# A nanobody against an ASCH domain-containing protein

The target was an ASCH domain-containing protein from Nostocales, with this sequence: MIMFENILMLSIKPKYAAMILSGEKKVELRRVRTRLKHGDLVLVYVSSPIKALVATFQVDNIVQSEIKAIPKDLNDFWTRIENIAGISCHEYKTYYNNASTIVAIFIKNLKELNDPIELETLRATIPRFQPPQSYRYLKHSEIQLFESLIQDISVISPTKK

The starting nanobody, numbered sequentially along its chain, was: QVQLVESGGGLVQAGGSLRLSCAASGRVFELYWMGWFRQAPGKEREFVAAIFVYDDFAYYADSVKGRFTISRDNAKNTVYLQMNSLKPEDTAVYYCAARNRLGISINPKGNDYWGQGTQVTVSS

In silico complex, binder last:
């Protein structure tokens, strides 16, 4: 039995979610600190026009650091992640222009759902469900509902068909 | 559920160009990837190119990089394969393929829908 300290629903644009599921992107970059720790569960919600929960992953590692000596600190970190970031150097520098914090969420144990759980289904199953604009943590009242919902769709049974 | 129709094949001299089209109809909202495979006589079907239907994110086989360009027209649910600098080894039946999974697959078995194919013949 695995007990997750934090369960975060992460909103990701379709392109970057496709890169994650294709194996090109193994780190998700953000500018706002999280409570995530190694091993925490992340639910991947893909934003418009897909609007669906499509996958889960666990945090392999997380870097949350102040950006102090720009551009040297950003350039040094970029060389570490450039092959797995799923973005160009230009996109990376633009994203962190005038940012004070870098957050890098490294991905392990990625599992694509057999069938995406569409927003309509989420709203029908989870009282007052709102998709995250960027990310949000699951409430305690939601955890069992999400675990049941994911198990009913059988993330771990891709050969069920 | 999804119908794929290819067009644009034909006979062309080496060094020439062709543009293939693939129109999708039916439950197209289920698709995440559209692309092209090809099969030469006596060979297995091989990956050529694929494009993500919600963005210009695309993959190419090494043998066609720099010569072929895949693109899409969202309004028409159509993808195009611009084939330049064609070689005799590009001669094959080209098949449109589509996938209803978010992760890409270059394996023919990883695609859910197929067109009937269009012949491309490159003469030396």
């Amino acid at each position: 039995m695995i007990m997750f300290e934090n369960i975060l629903m992460l909103s990701i644009k379709p392109k970057y979610a496709a890169m994650i599921l294709s194996g090109e992107k193994k780190v998700e970059l953000r500018r706002v600190r999280t409570r995530l720790k190694h091993g925490d569960l992340v639910l991947v919600y893909v934003s418009s026009p897909i609007k669906a929960l499509v996958a889960t992953f666990q945090v392999d590692n997380i870097v949350q650091s102040e950006i102090k000596a720009i551009p040297k600190d950003l350039n040094d970190f970029w060389t570490r992640i450039e092959n797995i970031a799923g973005i160009s150097c230009h996109e990376y520098k633009t994203y962190y222009n005038n940012a004070s914090t870098i957050v890098a969420i490294f991905i392990k144990n990625l599992k694509e759902l057999n069938d995406p759980i569409e927003l309509e289904t989420l709203r029908a199953t989870i009282p007052r469900f709102q998709p995250p604009q960027s990310y949000r943590y699951l409430k305690h009242s939601e955890i069992q509902l999400f675990e049941s919902l994911i198990q009913d769709i059988s993330v771990i049974s891709p050969t069920k068909k | 559920q999804v119908q794929l129709v290819e067009s644009g094949g034909g006979l062309v001299q080496a060094g020439g160009s062709l543009r293939l089209s693939c129109a999708a109809s039916g439950r197209v909202f289920e698709l995440y990837w559209m692309g092209w495979f090809r099969q030469a006589p006596g060979k297995e079907r091989e990956f050529v190119a694929a494009i993500f239907v919600y963005d210009d994110f695309a993959y190419y086989a090494d043998s066609v990089k720099g010569r072929f360009t895949i693109s899409r027209d969202n309004a028409k649910n159509t993808v195009y394969l611009q084939m330049n600098s064609l070689k005799p080894e590009d001669t094959a039946v080209y098949y449109c393929a589509a996938r209803n999974r978010l992760g890409i697959s270059i394996n023919p078995k990883g695609n859910d829908y197929w067109g009937q194919g269009t012949q491309v013949t490159v003469s030396s």

Every structure and binding outcome here was predicted by computer, and none was measured in the laboratory.

## CDR3 and the target's Glu112 loop

We began with R101L in the nanobody's CDR3, and the modelled interaction got much weaker. Arg101 had hydrogen-bonded to the backbone of the target's Leu113, something a leucine side chain cannot do. Losing that bond may explain why the mutant had no reliable pose, so the starting design remained our baseline.

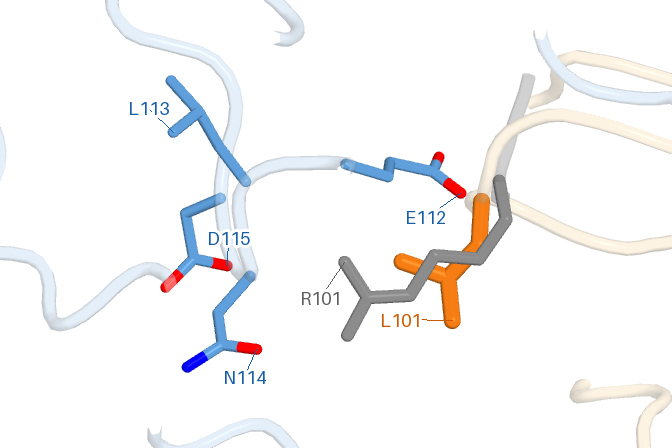
R101L is overlaid on the baseline pose near target residues Glu112 to Asp115, with the old side chain gray, the new one orange and the target's residues blue. Only one of the repeated predictions is pictured each time, with dashes for its possible hydrogen bonds; the discussion ignores those that don't recur across predictions.

Next came D55E in CDR2 with L102T in CDR3, a pair expected to hurt badly. Asp55 had rested against the target's Lys15. Leu102 had nestled among the target's Ala17, Ala18, Leu21 and Val54, while its backbone hydrogen-bonded to Glu112. A small, polar threonine seemed ill suited to that hydrophobic patch, but either mutation could have cost the mutant its well-defined pose.

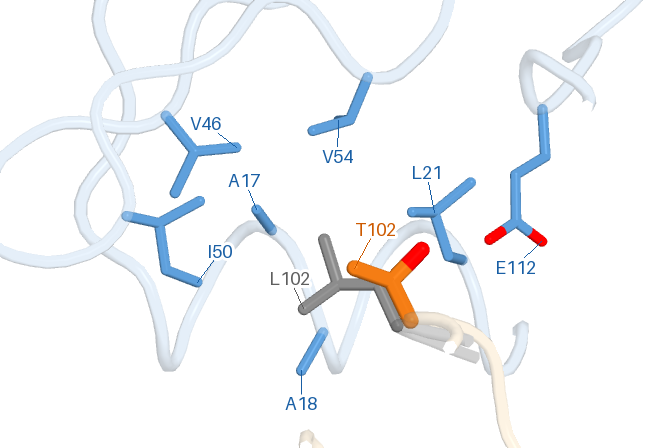
L102T is overlaid on the baseline pose among the target's Ala17, Ala18, Leu21, Val54 and Glu112.

## Around the target's helix

With F57L in CDR2, the modelled interaction got much stronger. Phe57 had spread across the target's Lys15, Ala18, Met19 and Glu24, whereas leucine leaned only on Met19. So a smaller footprint did better, which the contacts alone did not explain. Perhaps leucine fitted more comfortably beside the helix than a rigid ring. This mutant became the baseline.

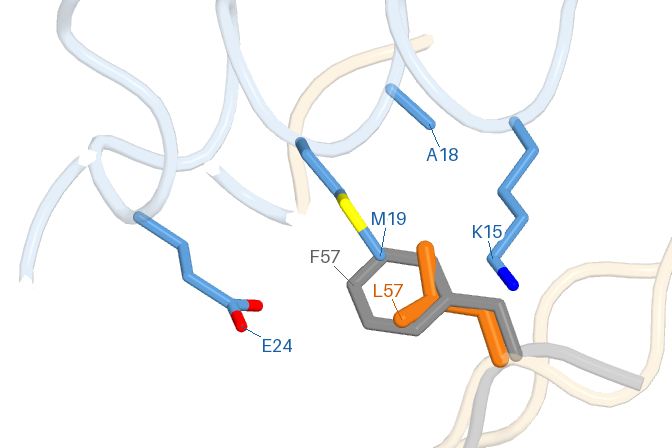
F57L is shown beside the target's Lys15, Ala18, Met19 and Glu24.

W33R, in CDR1, was expected to hurt a great deal. Trp33 had only grazed the target's Ala18 and Ser22, yet with arginine there, the complex could not be placed with confidence. Such light contact hardly accounted for the loss. The tryptophan may have been supporting the nanobody's own binding loops.

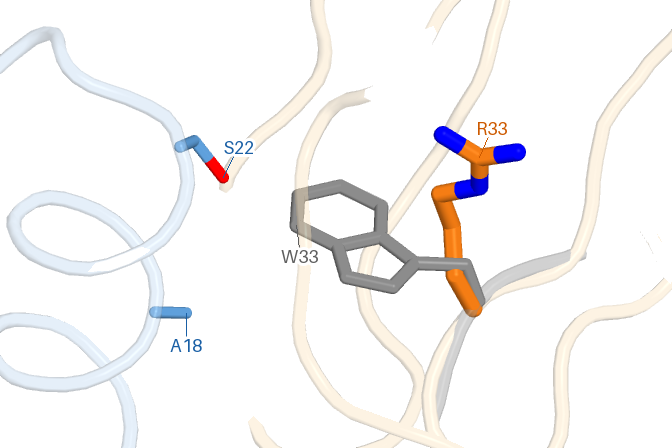
W33R is overlaid on the baseline pose near the target's Ala18 and Ser22.

Combining Y54L in CDR2 with R101Y made the modelled interaction far weaker. Tyr54 had lain against the target's Pro49 and Ile50, good partners for an aromatic ring. Arg101, in this baseline, lay against the target's Glu112. The mutant gave up a ring at one site and a positive charge at the other, and its uncertain pose could not tell us which mattered.

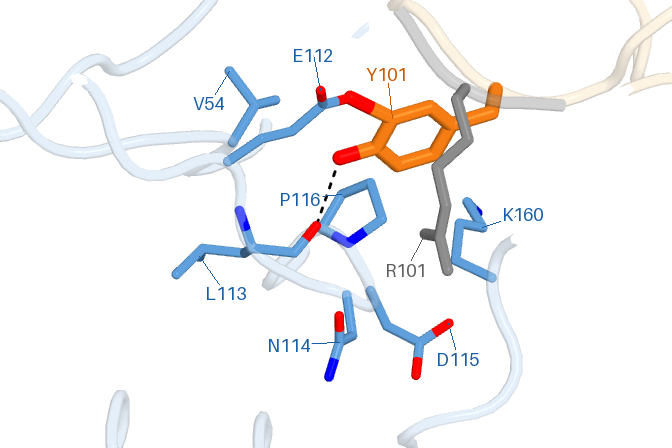
R101Y is shown with the target's Val54 and the loop from Glu112 to Pro116.

Then came L57R with G103F in CDR3, and these were expected to do considerable harm. Arginine put a charge where leucine had met the target's Met19. Gly103 had skimmed the target's Ala18, Leu21, Ser22 and Glu112, so a phenylalanine may have found no room. No dependable pose emerged, and either change was a plausible cause.

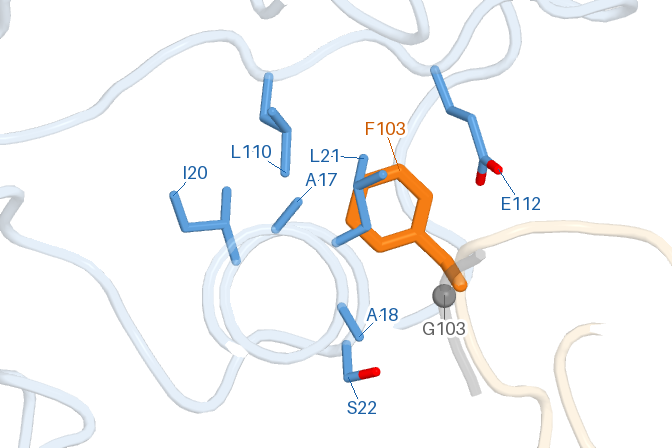
G103F is overlaid on the baseline pose near the target's Ala18, Leu21, Ser22 and Glu112.

Under Y32S in CDR1 and Y59N in CDR2, the modelled interaction weakened sharply. Tyr32 had covered the target's Ile50, and Tyr59 had both touched and hydrogen-bonded to its Glu24. Neither shorter replacement kept a steady hold on the target. Meanwhile the nanobody's Leu102 lost the target's Ala17 and Ala18 and picked up Ile50, suggesting that the interface had shifted without those rings.

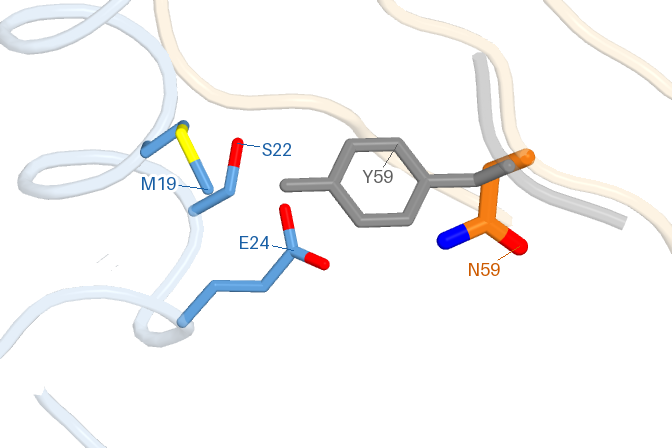
Y59N is shown near the target's Met19, Ser22 and Glu24.

## Along CDR3

The next mutant paired N100R with R101L, and the modelled interaction got stronger. Asn100 had made no lasting contact, but Arg100 formed a salt bridge with the target's Asp115. Leu101 lay against the target's Glu112, as the arginine had. Elsewhere, the nanobody's Tyr32 reached Pro116, its Tyr59 reached Ser22, and its Gly103 gained a backbone hydrogen bond to Glu112, although its Leu102 lost Ala18.

Remember that R101L alone had fared poorly in the starting design. Having an arginine one position earlier may have compensated, but F57L was now present too, and N100R was never tried alone. We carried both mutations into the new baseline.

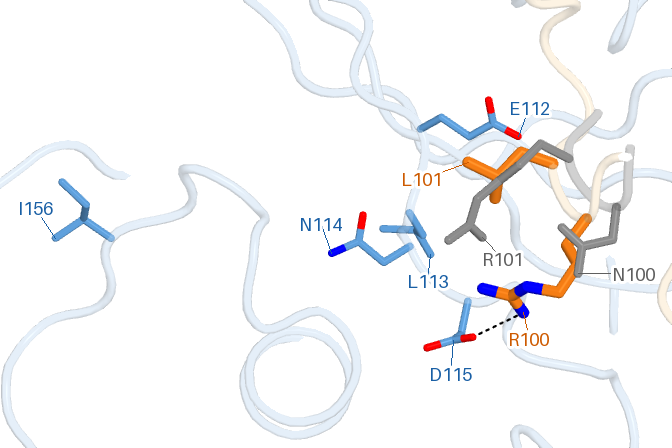
R101L and N100R are shown beside the target's Glu112, Leu113, Asn114 and Asp115.

R99K, also in CDR3, was expected to hurt severely. Arg99 had only brushed the target's Glu112, and lysine kept the positive charge, yet the pose became unreliable. The target contacts offered little explanation. Arginine's flat, hydrogen-bonding tip may have helped shape the loop.

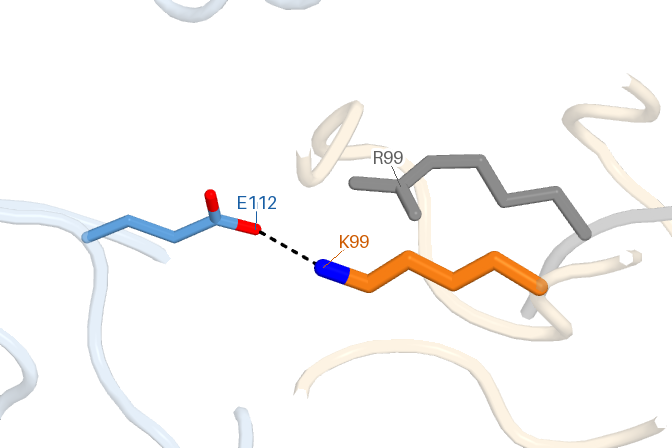
R99K is shown near the target's Glu112.

I104A left the modelled interaction about the same. Ile104 had met the target's Ser22 through both packing and a backbone hydrogen bond. Alanine lost the packing but kept the bond, which suggested that the main chain did the useful work here. The baseline kept its isoleucine.

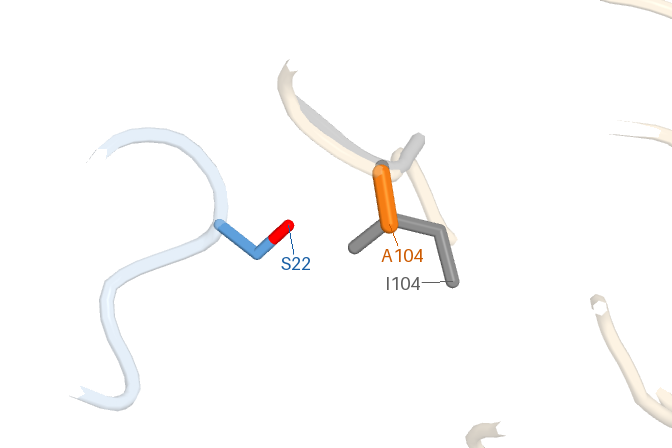
I104A is shown beside the target's Ser22.

## CDR1 and the surrounding loops

When W33R was joined by G110D in CDR3, the modelled interaction became much weaker. Gly110 had no steady contact with the target, and Trp33 had only its light touch on the target's Ala18 and Ser22. The mutant had no trustworthy pose. Given the earlier result for W33R, this said little about the aspartate.

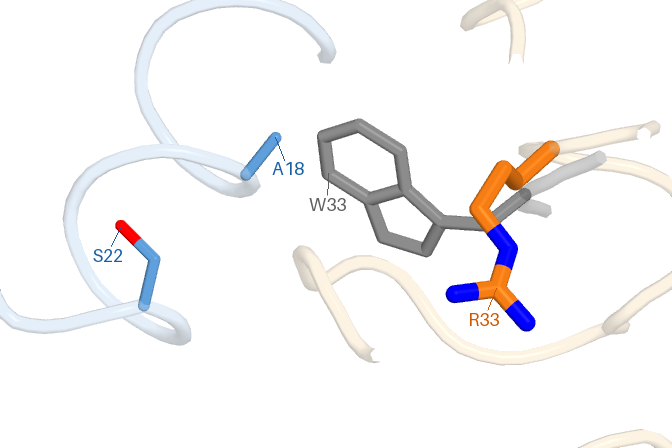
W33R is shown with the target's Ala18 and Ser22.

On its own in the current baseline, W33R was again expected to hurt substantially. The faint contacts with the target's Ala18 and Ser22 gave way to an uncertain pose. So this mutation needed no partner to do the damage, and the changes in CDR3 had not made it tolerable.

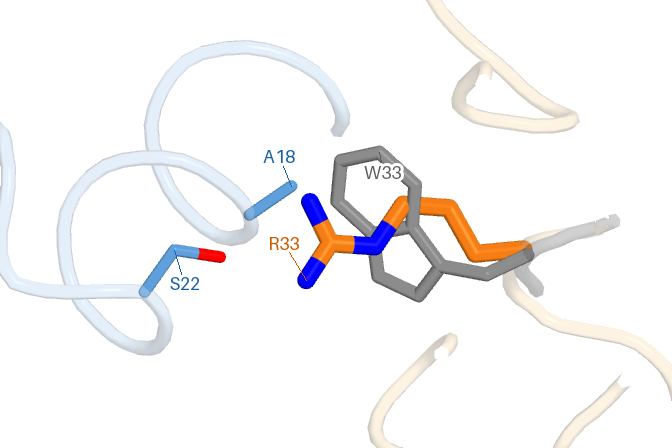
W33R is overlaid on the baseline pose beside the target's Ala18 and Ser22.

E30S in CDR1 was expected to make little difference. Neither glutamate nor serine engaged the target consistently, so the negative charge appeared dispensable. The baseline stayed as it was.

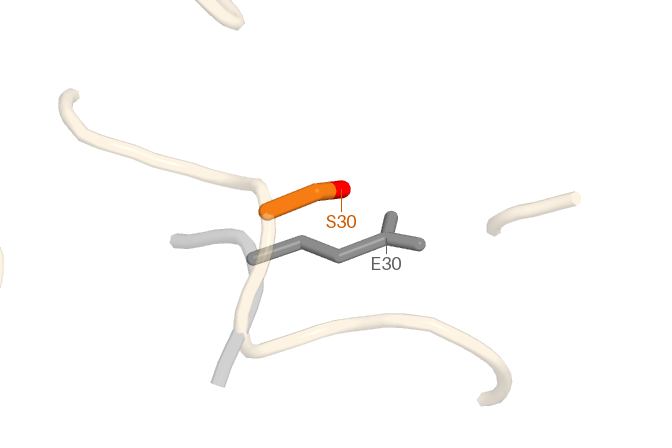
E30S is shown with no target residue close enough to be drawn.

With F52E in CDR2, the modelled interaction got far weaker. Phe52 had pressed against Pro14, Lys15 and Ala18 on the target's helix. You might imagine glutamate pairing with that lysine, but no convincing pose appeared. The likely lesson was that this spot needed a broad nonpolar surface more than a complementary charge.

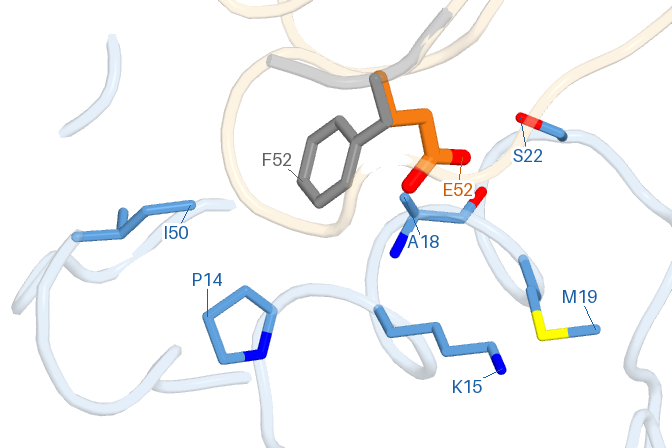
F52E is overlaid on the baseline pose near the target's Pro14, Lys15 and Ala18.

V28I and W33R, both in CDR1, were together expected to hurt heavily. Val28 had no regular contact with the target, and isoleucine was a modest change. Replacing Trp33 near the target's Ala18 and Ser22 had already been enough to unsettle the pose, so the same result here left V28I unjudged.

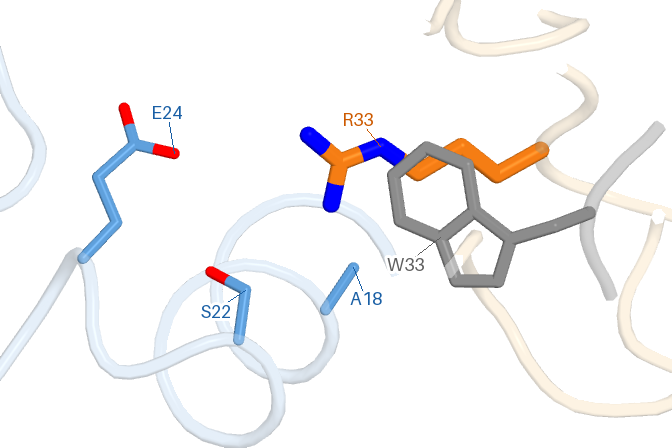
W33R is shown near the target's Ala18, Ser22 and Glu24.

For L31I in CDR1 with I104A, the modelled interaction held roughly steady. Position 31 made no stable target contact with either side chain, and Ala104 again preserved the backbone hydrogen bond to the target's Ser22. The nanobody's Leu57 picked up the target's Ala18, with no clear benefit. Neither mutation was kept.

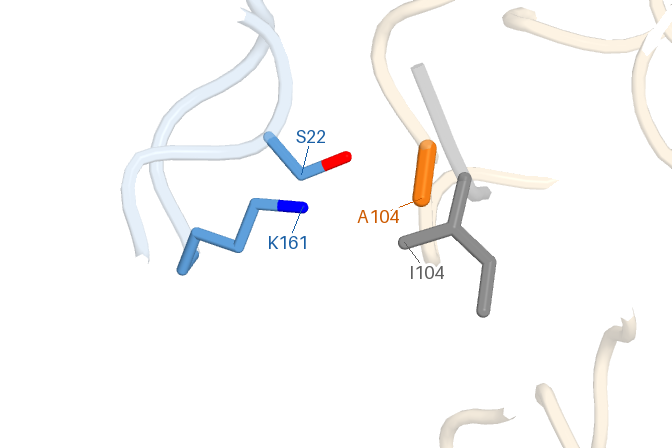
I104A is shown with the target's Ser22 and Lys161.

## CDR2 and its neighbours

L57K with Y59S was expected to hurt greatly. Lysine brought a charge to the site facing the target's Met19. Serine was probably too short to replace Tyr59, which had lain against the target's Ser22 and Glu24 and hydrogen-bonded to the latter. The pose was no longer well defined, and we could not divide the blame.

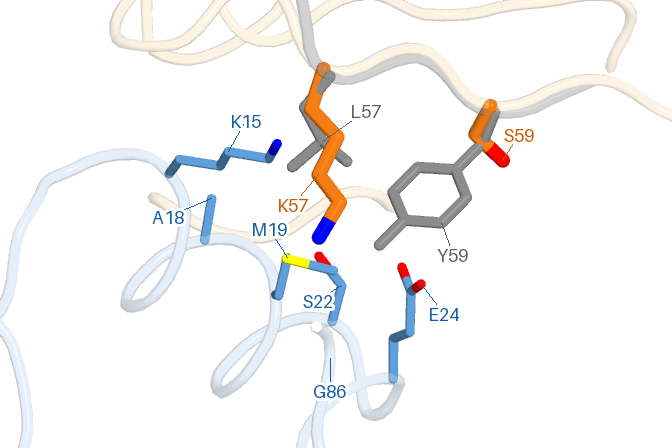
L57K and Y59S are overlaid on the baseline pose near the target's Lys15, Ala18, Met19, Ser22 and Glu24.

D55Q with L101Y made the modelled interaction much weaker. Glutamine removed a negative charge beside the target's Lys15, while tyrosine added bulk where leucine had met its Glu112. Either could have left the pose in doubt. Notice that both replacing Asp55 and placing tyrosine at 101 had fared poorly before, though always in company.

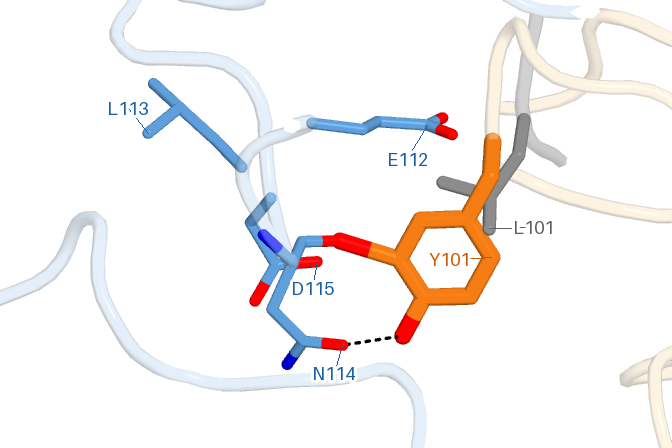
L101Y is shown beside the target's Glu112, Leu113, Asn114 and Asp115.

## The whole interface

The best design carried F57L, N100R and R101L. Its pose was predicted with confidence, and its modelled interaction was much stronger than that of the starting nanobody.

Its sequence was: QVQLVESGGGLVQAGGSLRLSCAASGRVFELYWMGWFRQAPGKEREFVAAIFVYDDLAYYADSVKGRFTISRDNAKNTVYLQMNSLKPEDTAVYYCAARRLLGISINPKGNDYWGQGTQVTVSS

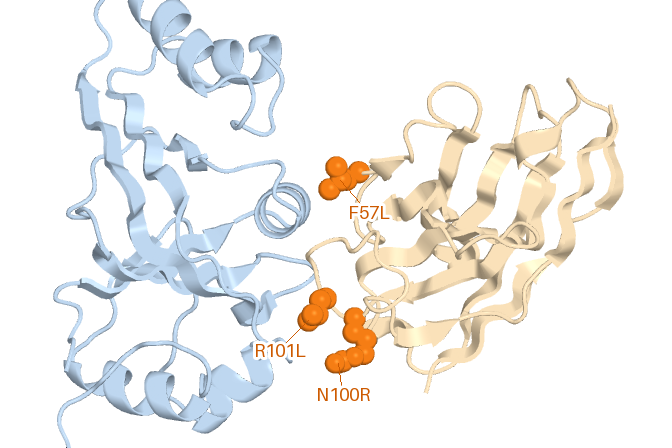
The final complex is shown with the target pale blue, the nanobody pale orange and the side chains that differ from the start as orange spheres.

So what did this target want? Along its helix, the predictions favored nonpolar side chains from the nanobody: Phe52 against Pro14, Lys15 and Ala18, and leucine rather than phenylalanine at 57, against Met19. The nanobody's Leu102 occupied the hydrophobic patch formed by the target's Ala17, Leu21, Val46 and Val54.

Around that core, the favored design kept Tyr32 on the target's Ile50 and Pro116, Tyr54 on its Pro49 and Ile50, and Tyr59 on its Ser22 and Glu24, with Asp55 beside its Lys15. The evidence for these residues, and for Leu102, came from contacts and paired mutations, so their individual worth remained uncertain.

In CDR3, the predictions favored Arg100 and Leu101 together, with the arginine bridging to the target's Asp115. Backbone hydrogen bonds ran from the nanobody's positions 102 and 103 to the target's Glu112, and from 104 to its Ser22. Positions 30, 31 and 104 tolerated the changes tried.

The predictions argued against glutamate at 52 and R101L alone in the starting design, and less directly against a positive charge at 57, bulk at 103 or tyrosine at 101. They also favored keeping the nanobody's Trp33 and Arg99: each made only glancing contact with the target, yet W33R and R99K were each expected to hurt badly.